Side-chain choices in a minibinder against a SufBD core domain protein

The target, a bacterial SUF system FeS cluster assembly SufBD core domain-containing protein: MNLHIGSRYSRFESLSRLIGEGGRSDLLAVAVAKKQQEFDARTLQDHVSPHTASDLLYKNALDDRARTIFGGLIRVEPHAHFTDAYQKVRNLLLSDDAEANSMPGLEILADNVRCTHGATSGQLDEDELFYLRTRGIPVSVAQRLIVTGFLDEVIQRLNHPAIGDHVHRLIEEKSAA

The starting binder, 63 residues long: MRVEIEIPSPKEKKVRVIALLVILGDDDGDDYEVVIARETTDVETGEVEIEIIVLKEKKKYHN

Predicted structure:
Amino acid sequence: MNLHIGSRYSRFESLSRLIGEGGRSDLLAVAVAKKQQEFDARTLQDHVSPHTASDLLYKNALDDRARTIFGGLIRVEPHAHFTDAYQKVRNLLLSDDAEANSMPGLEILADNVRCTHGATSGQLDEDELFYLRTRGIPVSVAQRLIVTGFLDEVIQRLNHPAIGDHVHRLIEEKSAA
Amino acid sequence: MRVEIEIPSPKEKKVRVIALLVILGDDDGDDYEVVIARETTDVETGEVEIEIIVLKEKKKYHN
Repeated sequence: MNLHIGSRYSRFESLSRLIGEGGRSDLLAVAVAKKQQEFDARTLQDHVSPHTASDLLYKNALDDRARTIFGGLIRVEPHAHFTDAYQKVRNLLLSDDAEANSMPGLEILADNVRCTHGATSGQLDEDELFYLRTRGIPVSVAQRLIVTGFLDEVIQRLNHPAIGDHVHRLIEEKSAA
Repeated sequence: MRVEIEIPSPKEKKVRVIALLVILGDDDGDDYEVVIARETTDVETGEVEIEIIVLKEKKKYHN
């Protein structure tokens, strides 16, 4: 799991090569960017052997004038049959000036491949924000609750309570600054 | 930064690896710190090993 919260610019490349039959790799990331931060994520899910699986879940919360770039490639090499490969990128834009750019790619050179990829960008749900405000929650707190809930899916996928609690604390510290 | 992992057959290695990488630094700074925590679990015995590596990157001094 990758957690991108610091530096004005960062580029991180994550490559998983499934070289053994029956291998599995999960690629998880959370990014929280604000001010003029720019995070660049590049991934490779390379299925070299048959009967392998990979699953990518990246979530980015972007405020102010922050930007993210995601470039992910799923490659299924010749003879890597019976591959399952999934890639999901979700962006939550907290301001009108925030920007998320996603460039997924596929190179499928084998048979019996199940592959799904998608990237979505969305703004805060006005109805959800309004609902929290009617419960007496200030706008800034309501926004943080929505962001935390959005990112929590990635942390829960890791399924490691001690790491998950630490990641939650780091995200909260970033959001309060 | 680039991290590459090769996943062998689970029949050859009976371990589960969880890696956490955290990129820290000031929001407007050029310097950053990468903290890497790797947890390796032996699936058969349940024994756990934890490795923590801290990498700092800043502008290098040129001679």

The site combined target β-strands, bearing residues such as F12, L28 and F39, with a helical stretch running from V154 to K174. At the start, binder strand 1 paired with the target backbone from R11 to G20, while strand 2 lay along the target's N-terminus. All structures and binding effects here were computed rather than measured, and they may be mistaken. Each variant was made from, and compared with, the best binder so far, called the incumbent.

1. L21A+V35I+A37I changed strands 2 and 3. Binder L21 had paired with target M1 and L3 and touched F12, while binder V35 and A37 had no steady partners. Predicted binding improved greatly, and this variant became the incumbent. A21 now paired with target L28 and V30 and touched F12 and A29. Both new isoleucines reached target I163, and I37 also met L158 and H160. The new strand pairing and hydrophobic cover for the helical stretch probably helped, though no single substitution could be credited.

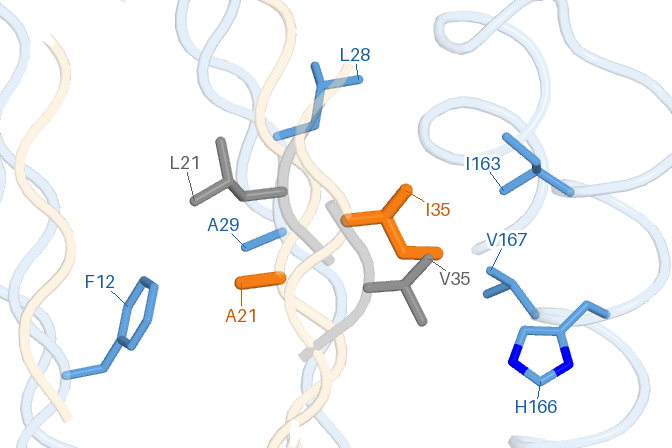
L21A and V35I near target F12, A29 and I163, with the old binder laid onto the new pose, old side chains gray, new ones orange and target residues blue. The close-ups each come from a single predicted structure, whose polar contacts are dashed; some don't hold up in repeat predictions, and the text doesn't count them.

2. In V3H+R16Q+V17D, binder V3 had touched target F12, R16 had formed a salt bridge with target D26, and V17 had made only backbone bonds. Modelled binding deteriorated versus the incumbent. H3 kept F12 and added a hydrogen bond to target S14, while Q16 lost the bridge. Replacing two strand-favoring valines with polar residues may have been costly.

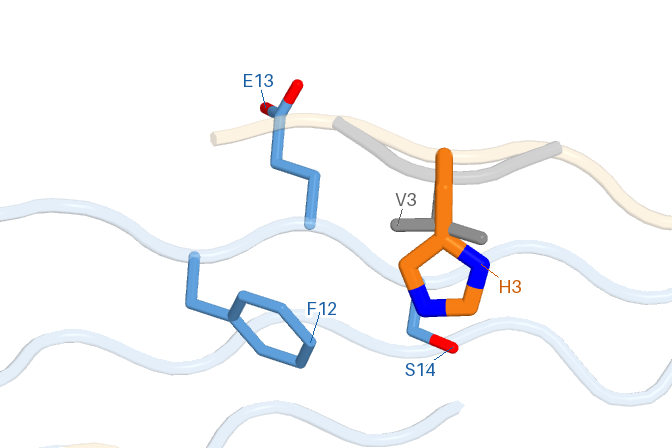
V3H beside target F12, E13 and S14.

3. V3A+S9E+K59T altered binder residues that had met target F12, G20 and E21, and the Y9 backbone, respectively. This form was predicted to perform far worse than the incumbent. A3 retained its partners, but E9 only grazed target I19 and G20, and T59 had no steady contact. A looser hold at both ends of strand 1 was one possible cause.

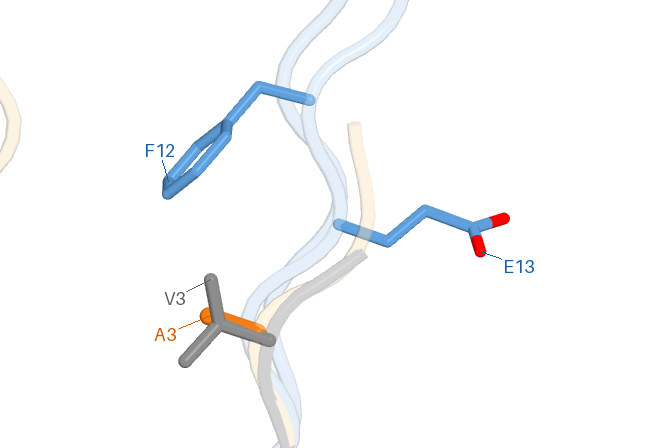
V3A beside target F12 and E13.

4. A21V enlarged an alanine that rested against target F12 and A29. Against the incumbent, computed binding was equivalent, so A21 stayed. Valine kept F12 and the backbone pairing but lost A29, suggesting that a little extra bulk was tolerated without benefit.

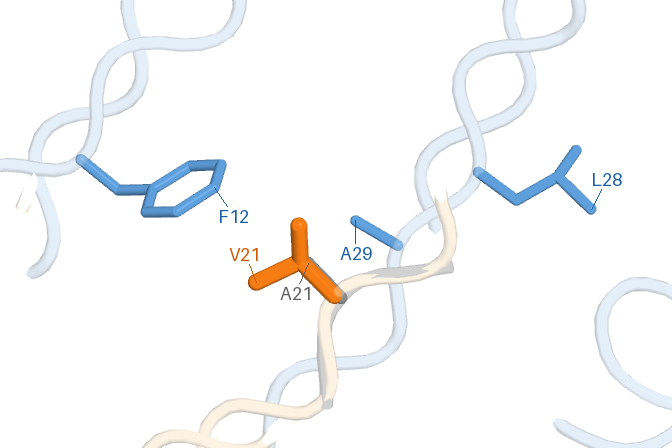
A21V among target F12, L28 and A29.

5. Y61L replaced a loop tyrosine lying against target R8. Carrying it, the binder was severely impaired in predicted binding. Leucine found no steady partner, and the pose shifted, with part of strand 2 meeting target M1. The aromatic ring, well suited to lying along an arginine, may have helped fix the binder's position.

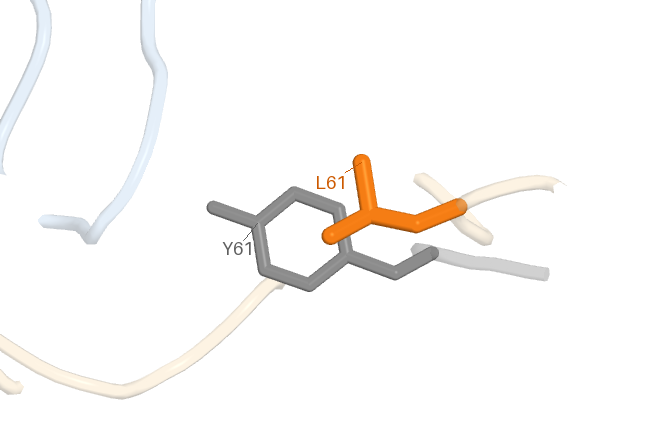
Y61L, with the old binder laid onto the new pose.

6. E39Y changed a strand 3 glutamate that only brushed target H160. The takeaway was that predicted binding deteriorated. Tyrosine settled against H160, but the pose moved and the start of strand 1 slipped two residues along its target partner. That disturbance probably outweighed the local gain.

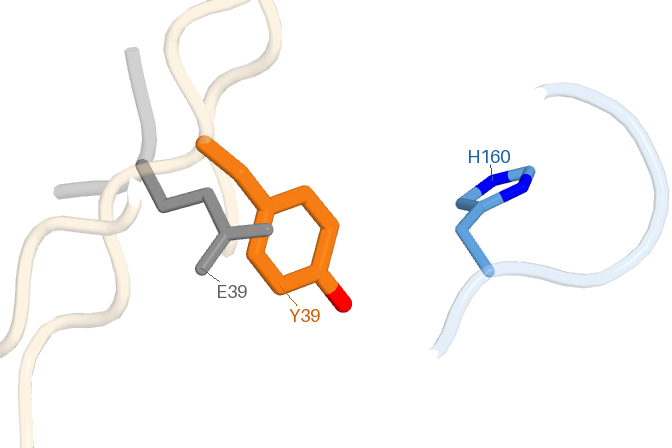
E39Y beside target H160, with the old binder laid onto the new pose.

7. L24E put a carboxylate where leucine had nestled among target V32, L170, I171 and K174. Computed binding deteriorated sharply versus the incumbent, and no reliable pose emerged. New contacts could not be read, but burying a charge in this largely hydrophobic pocket was the likely penalty, despite the nearby lysine.

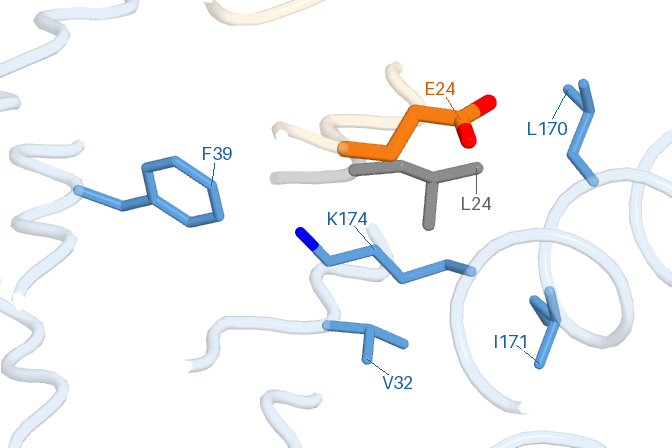
L24E with target V32, F39, L170, I171 and K174.

8. D27Q neutralized a loop residue that bridged to target K35 and bonded through its backbone to target R8. This form was predicted to perform on a par with the incumbent and was not kept. Glutamine preserved only the backbone bond, so the salt bridge seemed to contribute little.

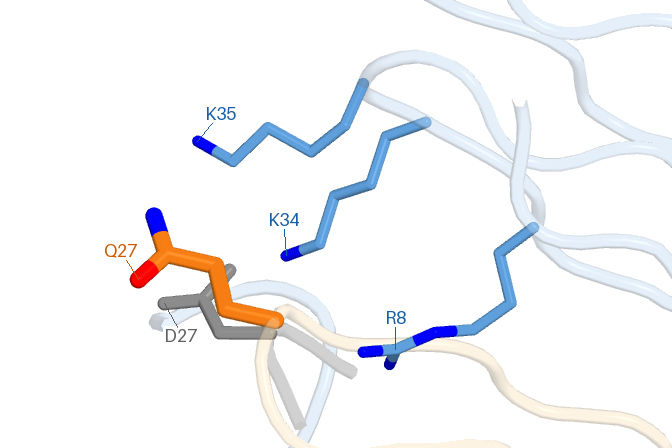
D27Q near target R8, K34 and K35.

9. I23P changed a strand 2 residue that touched target F12, A31 and F39 and paired with V30 and V32. Against the incumbent, modelled binding was far weaker. Proline lost F12 and both backbone partners, and neighboring binder L24 lost target V32 and I171. Lacking an amide hydrogen and fitting strands poorly, proline probably broke the local pairing.

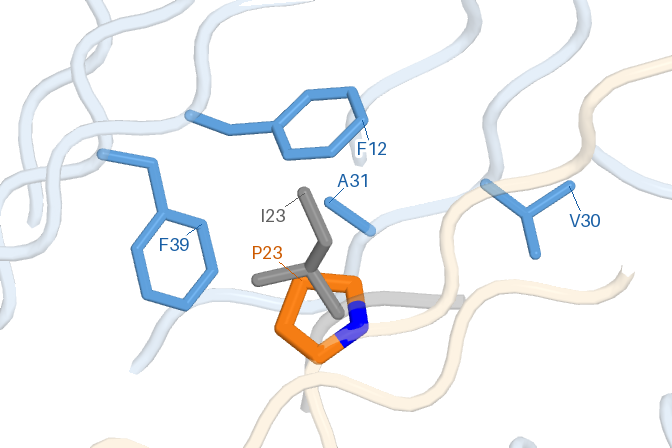
I23P among target F12, V30, A31 and F39.

10. A19I enlarged a strand 2 residue whose backbone paired with target D26 and L28. Carrying it, the binder improved in predicted binding and became the incumbent. The pairing was unchanged, while adjacent binder I18 gained target L158. The β-branched isoleucine may have steadied the strand and so helped position its neighbor.

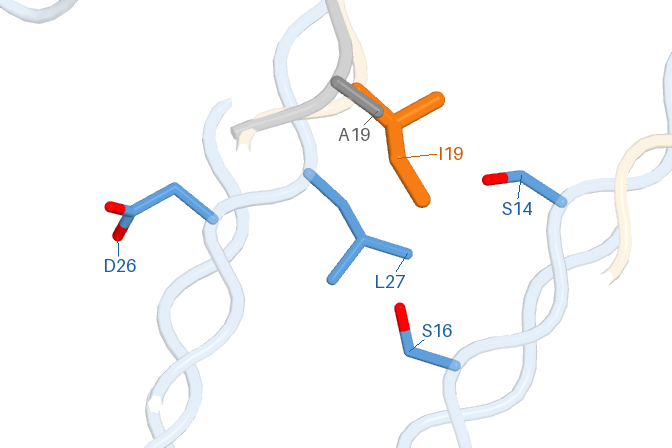
A19I near target S14, S16, D26 and L27.

11. In I5K+A21P+Y61K, binder I5 had paired with target L15 and R17, A21 had paired with target L28 and V30, and Y61 had touched target R8 and Q37. The prediction was that binding deteriorated. K5 kept its pairing, but P21 lost L28 and its contact with target F12, and K61 scarcely reached R8. Interrupted pairing and a lysine facing an arginine were both plausible causes.

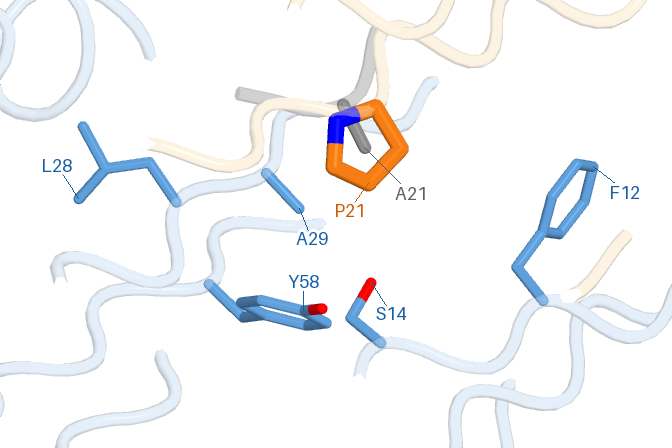
A21P near target F12, S14, L28 and A29.

12. R16V removed an arginine that bridged to target D26 while lying against the like-charged target R24. Expected binding held steady versus the incumbent, which was retained. Valine still touched R24, and relief from repulsion may have offset the lost bridge.

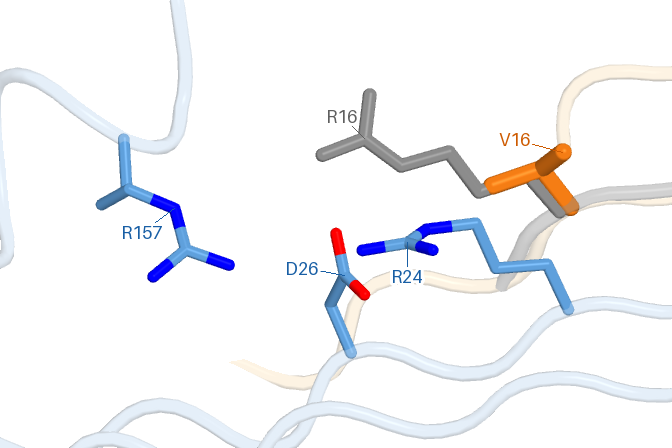
R16V near target R24, D26 and R157.

13. L20W+I23L+I35L reshaped three hydrophobic residues. Binder L20 had touched target L28 and L158, I23 had touched target F12, A31 and F39, and I35 had met target I163. This form was predicted to perform far worse than the incumbent. W20 added target V167 and L35 kept I163, but binder L23 and V3 both lost F12. Crowding by tryptophan was possible, though it was not tested alone.

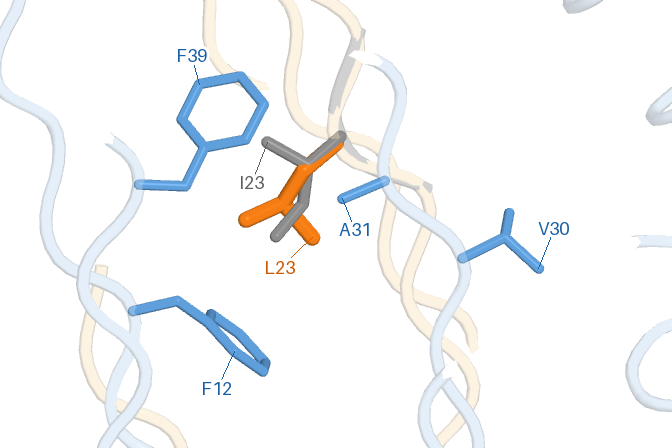
I23L among target F12, V30, A31 and F39.

14. K59I replaced a strand 4 lysine that bonded to the target Y9 backbone and touched S10. Against the incumbent, computed binding was stronger, and the substitution was carried forward. Isoleucine gave up the bond but kept S10, while binder D30 also came against S10 and Y61 gained a hydrogen bond to target Q37. The benefit may have come from better seating of these neighbors.

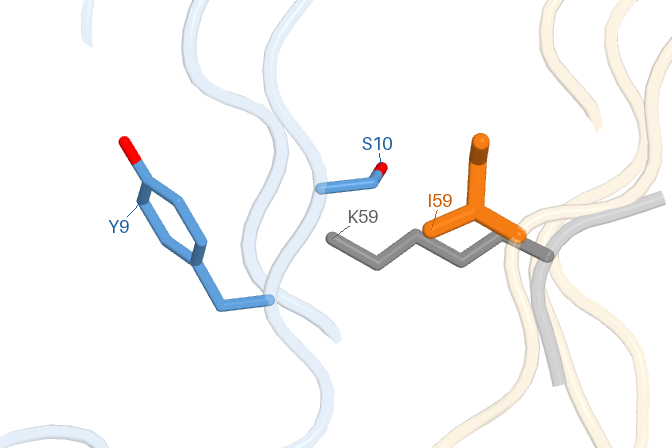
K59I beside target Y9 and S10.

15. I23V shortened the side chain facing target F12, A31 and F39. Carrying it, the binder was essentially unchanged in predicted binding, and I23 stayed. Valine lost F12 but kept the other contacts and the backbone pairing. This suggested that losing F12 at this position did not by itself explain variants 9 and 13.

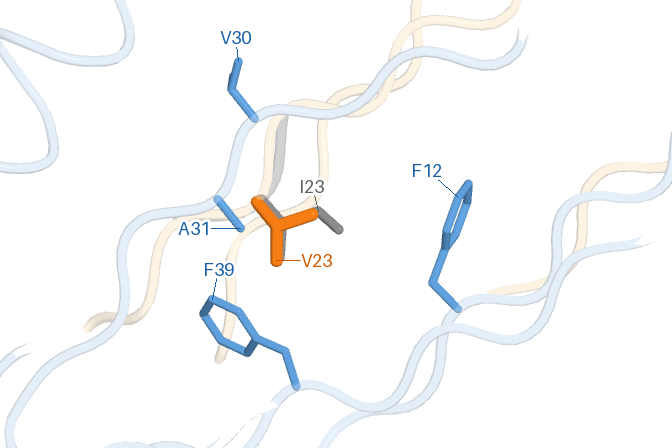
I23V among target F12, V30, A31 and F39.

16. In I5T+I7A+R16K, binder I5 had made backbone bonds, I7 had sat among target S16, L18, G23 and S25, and R16 had bridged to target D26. The takeaway was a decline in modelled binding. T5 added a hydrogen bond to S16 and K16 preserved the bridge, but A7, though still paired, rested against L18 alone. The space left at position 7 seemed the likeliest cost.

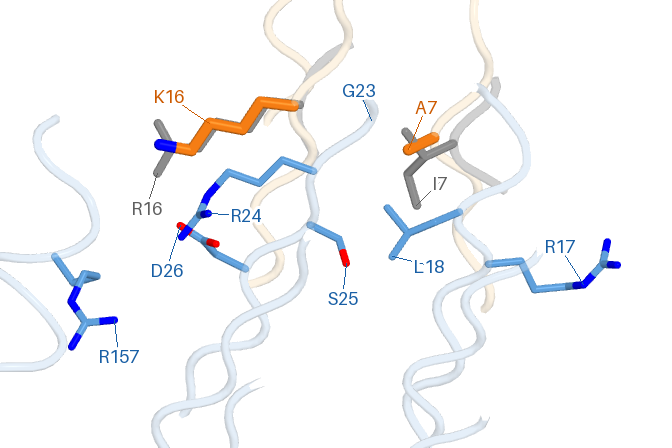
I7A and R16K near target L18, G23, R24, S25 and D26.

17. V17N changed a residue whose backbone paired with target R24 and D26. Predicted binding held steady versus the incumbent, so V17 remained. Asparagine made the same bonds, consistent with a position that engaged the target mainly through its backbone.

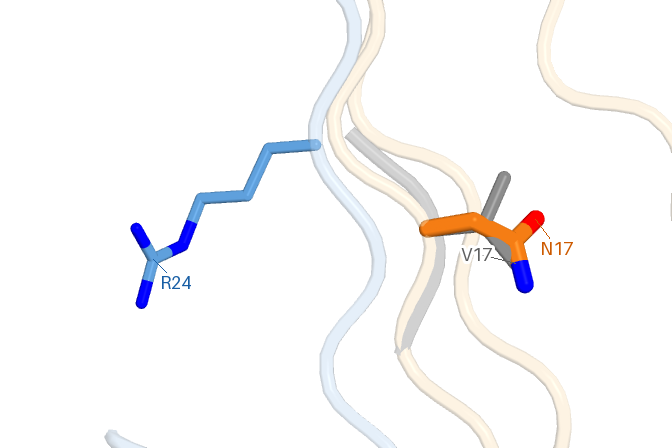
V17N beside target R24.

18. In A21L+E39T+Y61D, binder A21 had touched target F12 and A29, E39 had bonded to target H160, and Y61 had engaged target R8 and Q37. This form was computed to perform far worse than the incumbent. L21 kept its partners, T39 had none, and D61 bridged to R8, while binder D30 and I59 no longer lay against target S10. Losing tyrosine probably contributed, as in variant 5, although the other substitutions could have shared the blame.

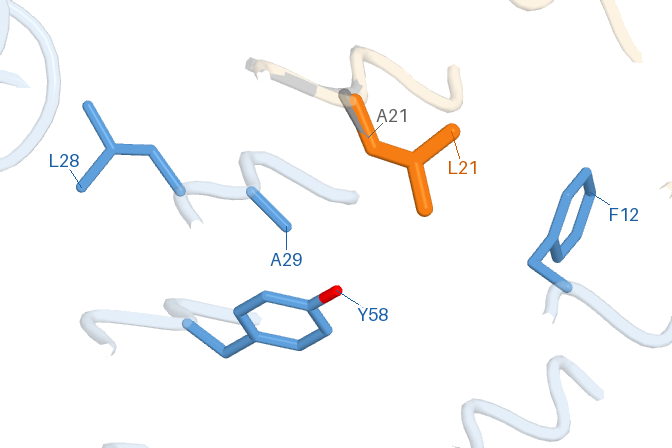
A21L near target F12, L28, A29 and Y58.

19. I35Y placed an aromatic ring where isoleucine had touched target I163. Against the incumbent, predicted binding was equivalent, and I35 stayed. Tyrosine kept I163 and bonded to target H166, but binder E33 no longer rested against H166 and L24 lost target I171. The gains and losses apparently cancelled.

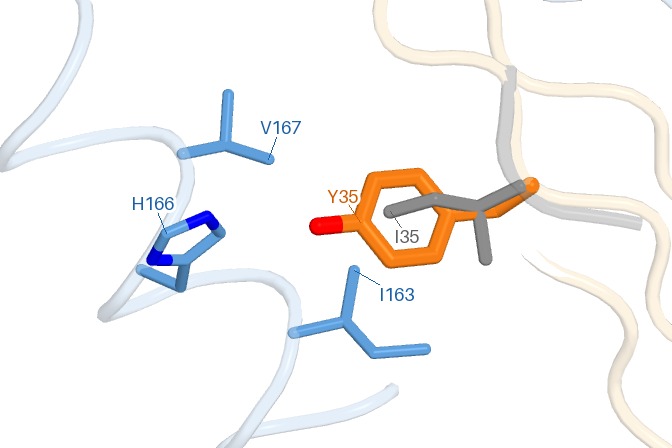
I35Y beside target I163, H166 and V167.

The best design overall was variant 14, which carried A19I+L21A+V35I+A37I+K59I and was predicted to bind far better than the start.

Its sequence: MRVEIEIPSPKEKKVRVIILAVILGDDDGDDYEVIIIRETTDVETGEVEIEIIVLKEKIKYHN

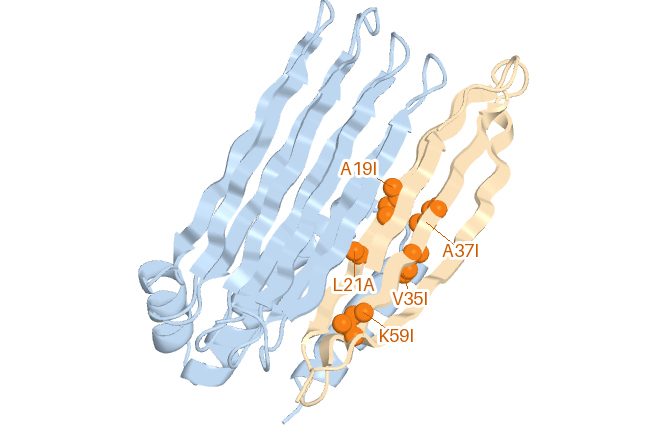
The whole final complex, with the target pale blue, the binder pale orange and side chains that differ from the start as orange spheres.

The predictions favored a binder with two well-paired strands, one along target R11 to G20 and the other along target R24 to V32. On that framework, they favored isoleucine at binder position 19, a small residue at 21, isoleucine or valine at 23, and leucine at 24 in the hydrophobic pocket. Isoleucine at 59 and tyrosine at 61 suited the region around target R8 and S10. Hydrophobic residues at binder positions 3, 7, 20, 35 and 37 also appeared useful, although that evidence came mostly from combined substitutions.

Binder positions 16, 17 and 27 each tolerated a change of chemistry, and an added hydrogen bond or salt bridge did not guarantee better predicted binding. The predictions disfavored proline in strand 2, a negative charge at 24, tyrosine at 39 and every variant that gave up Y61.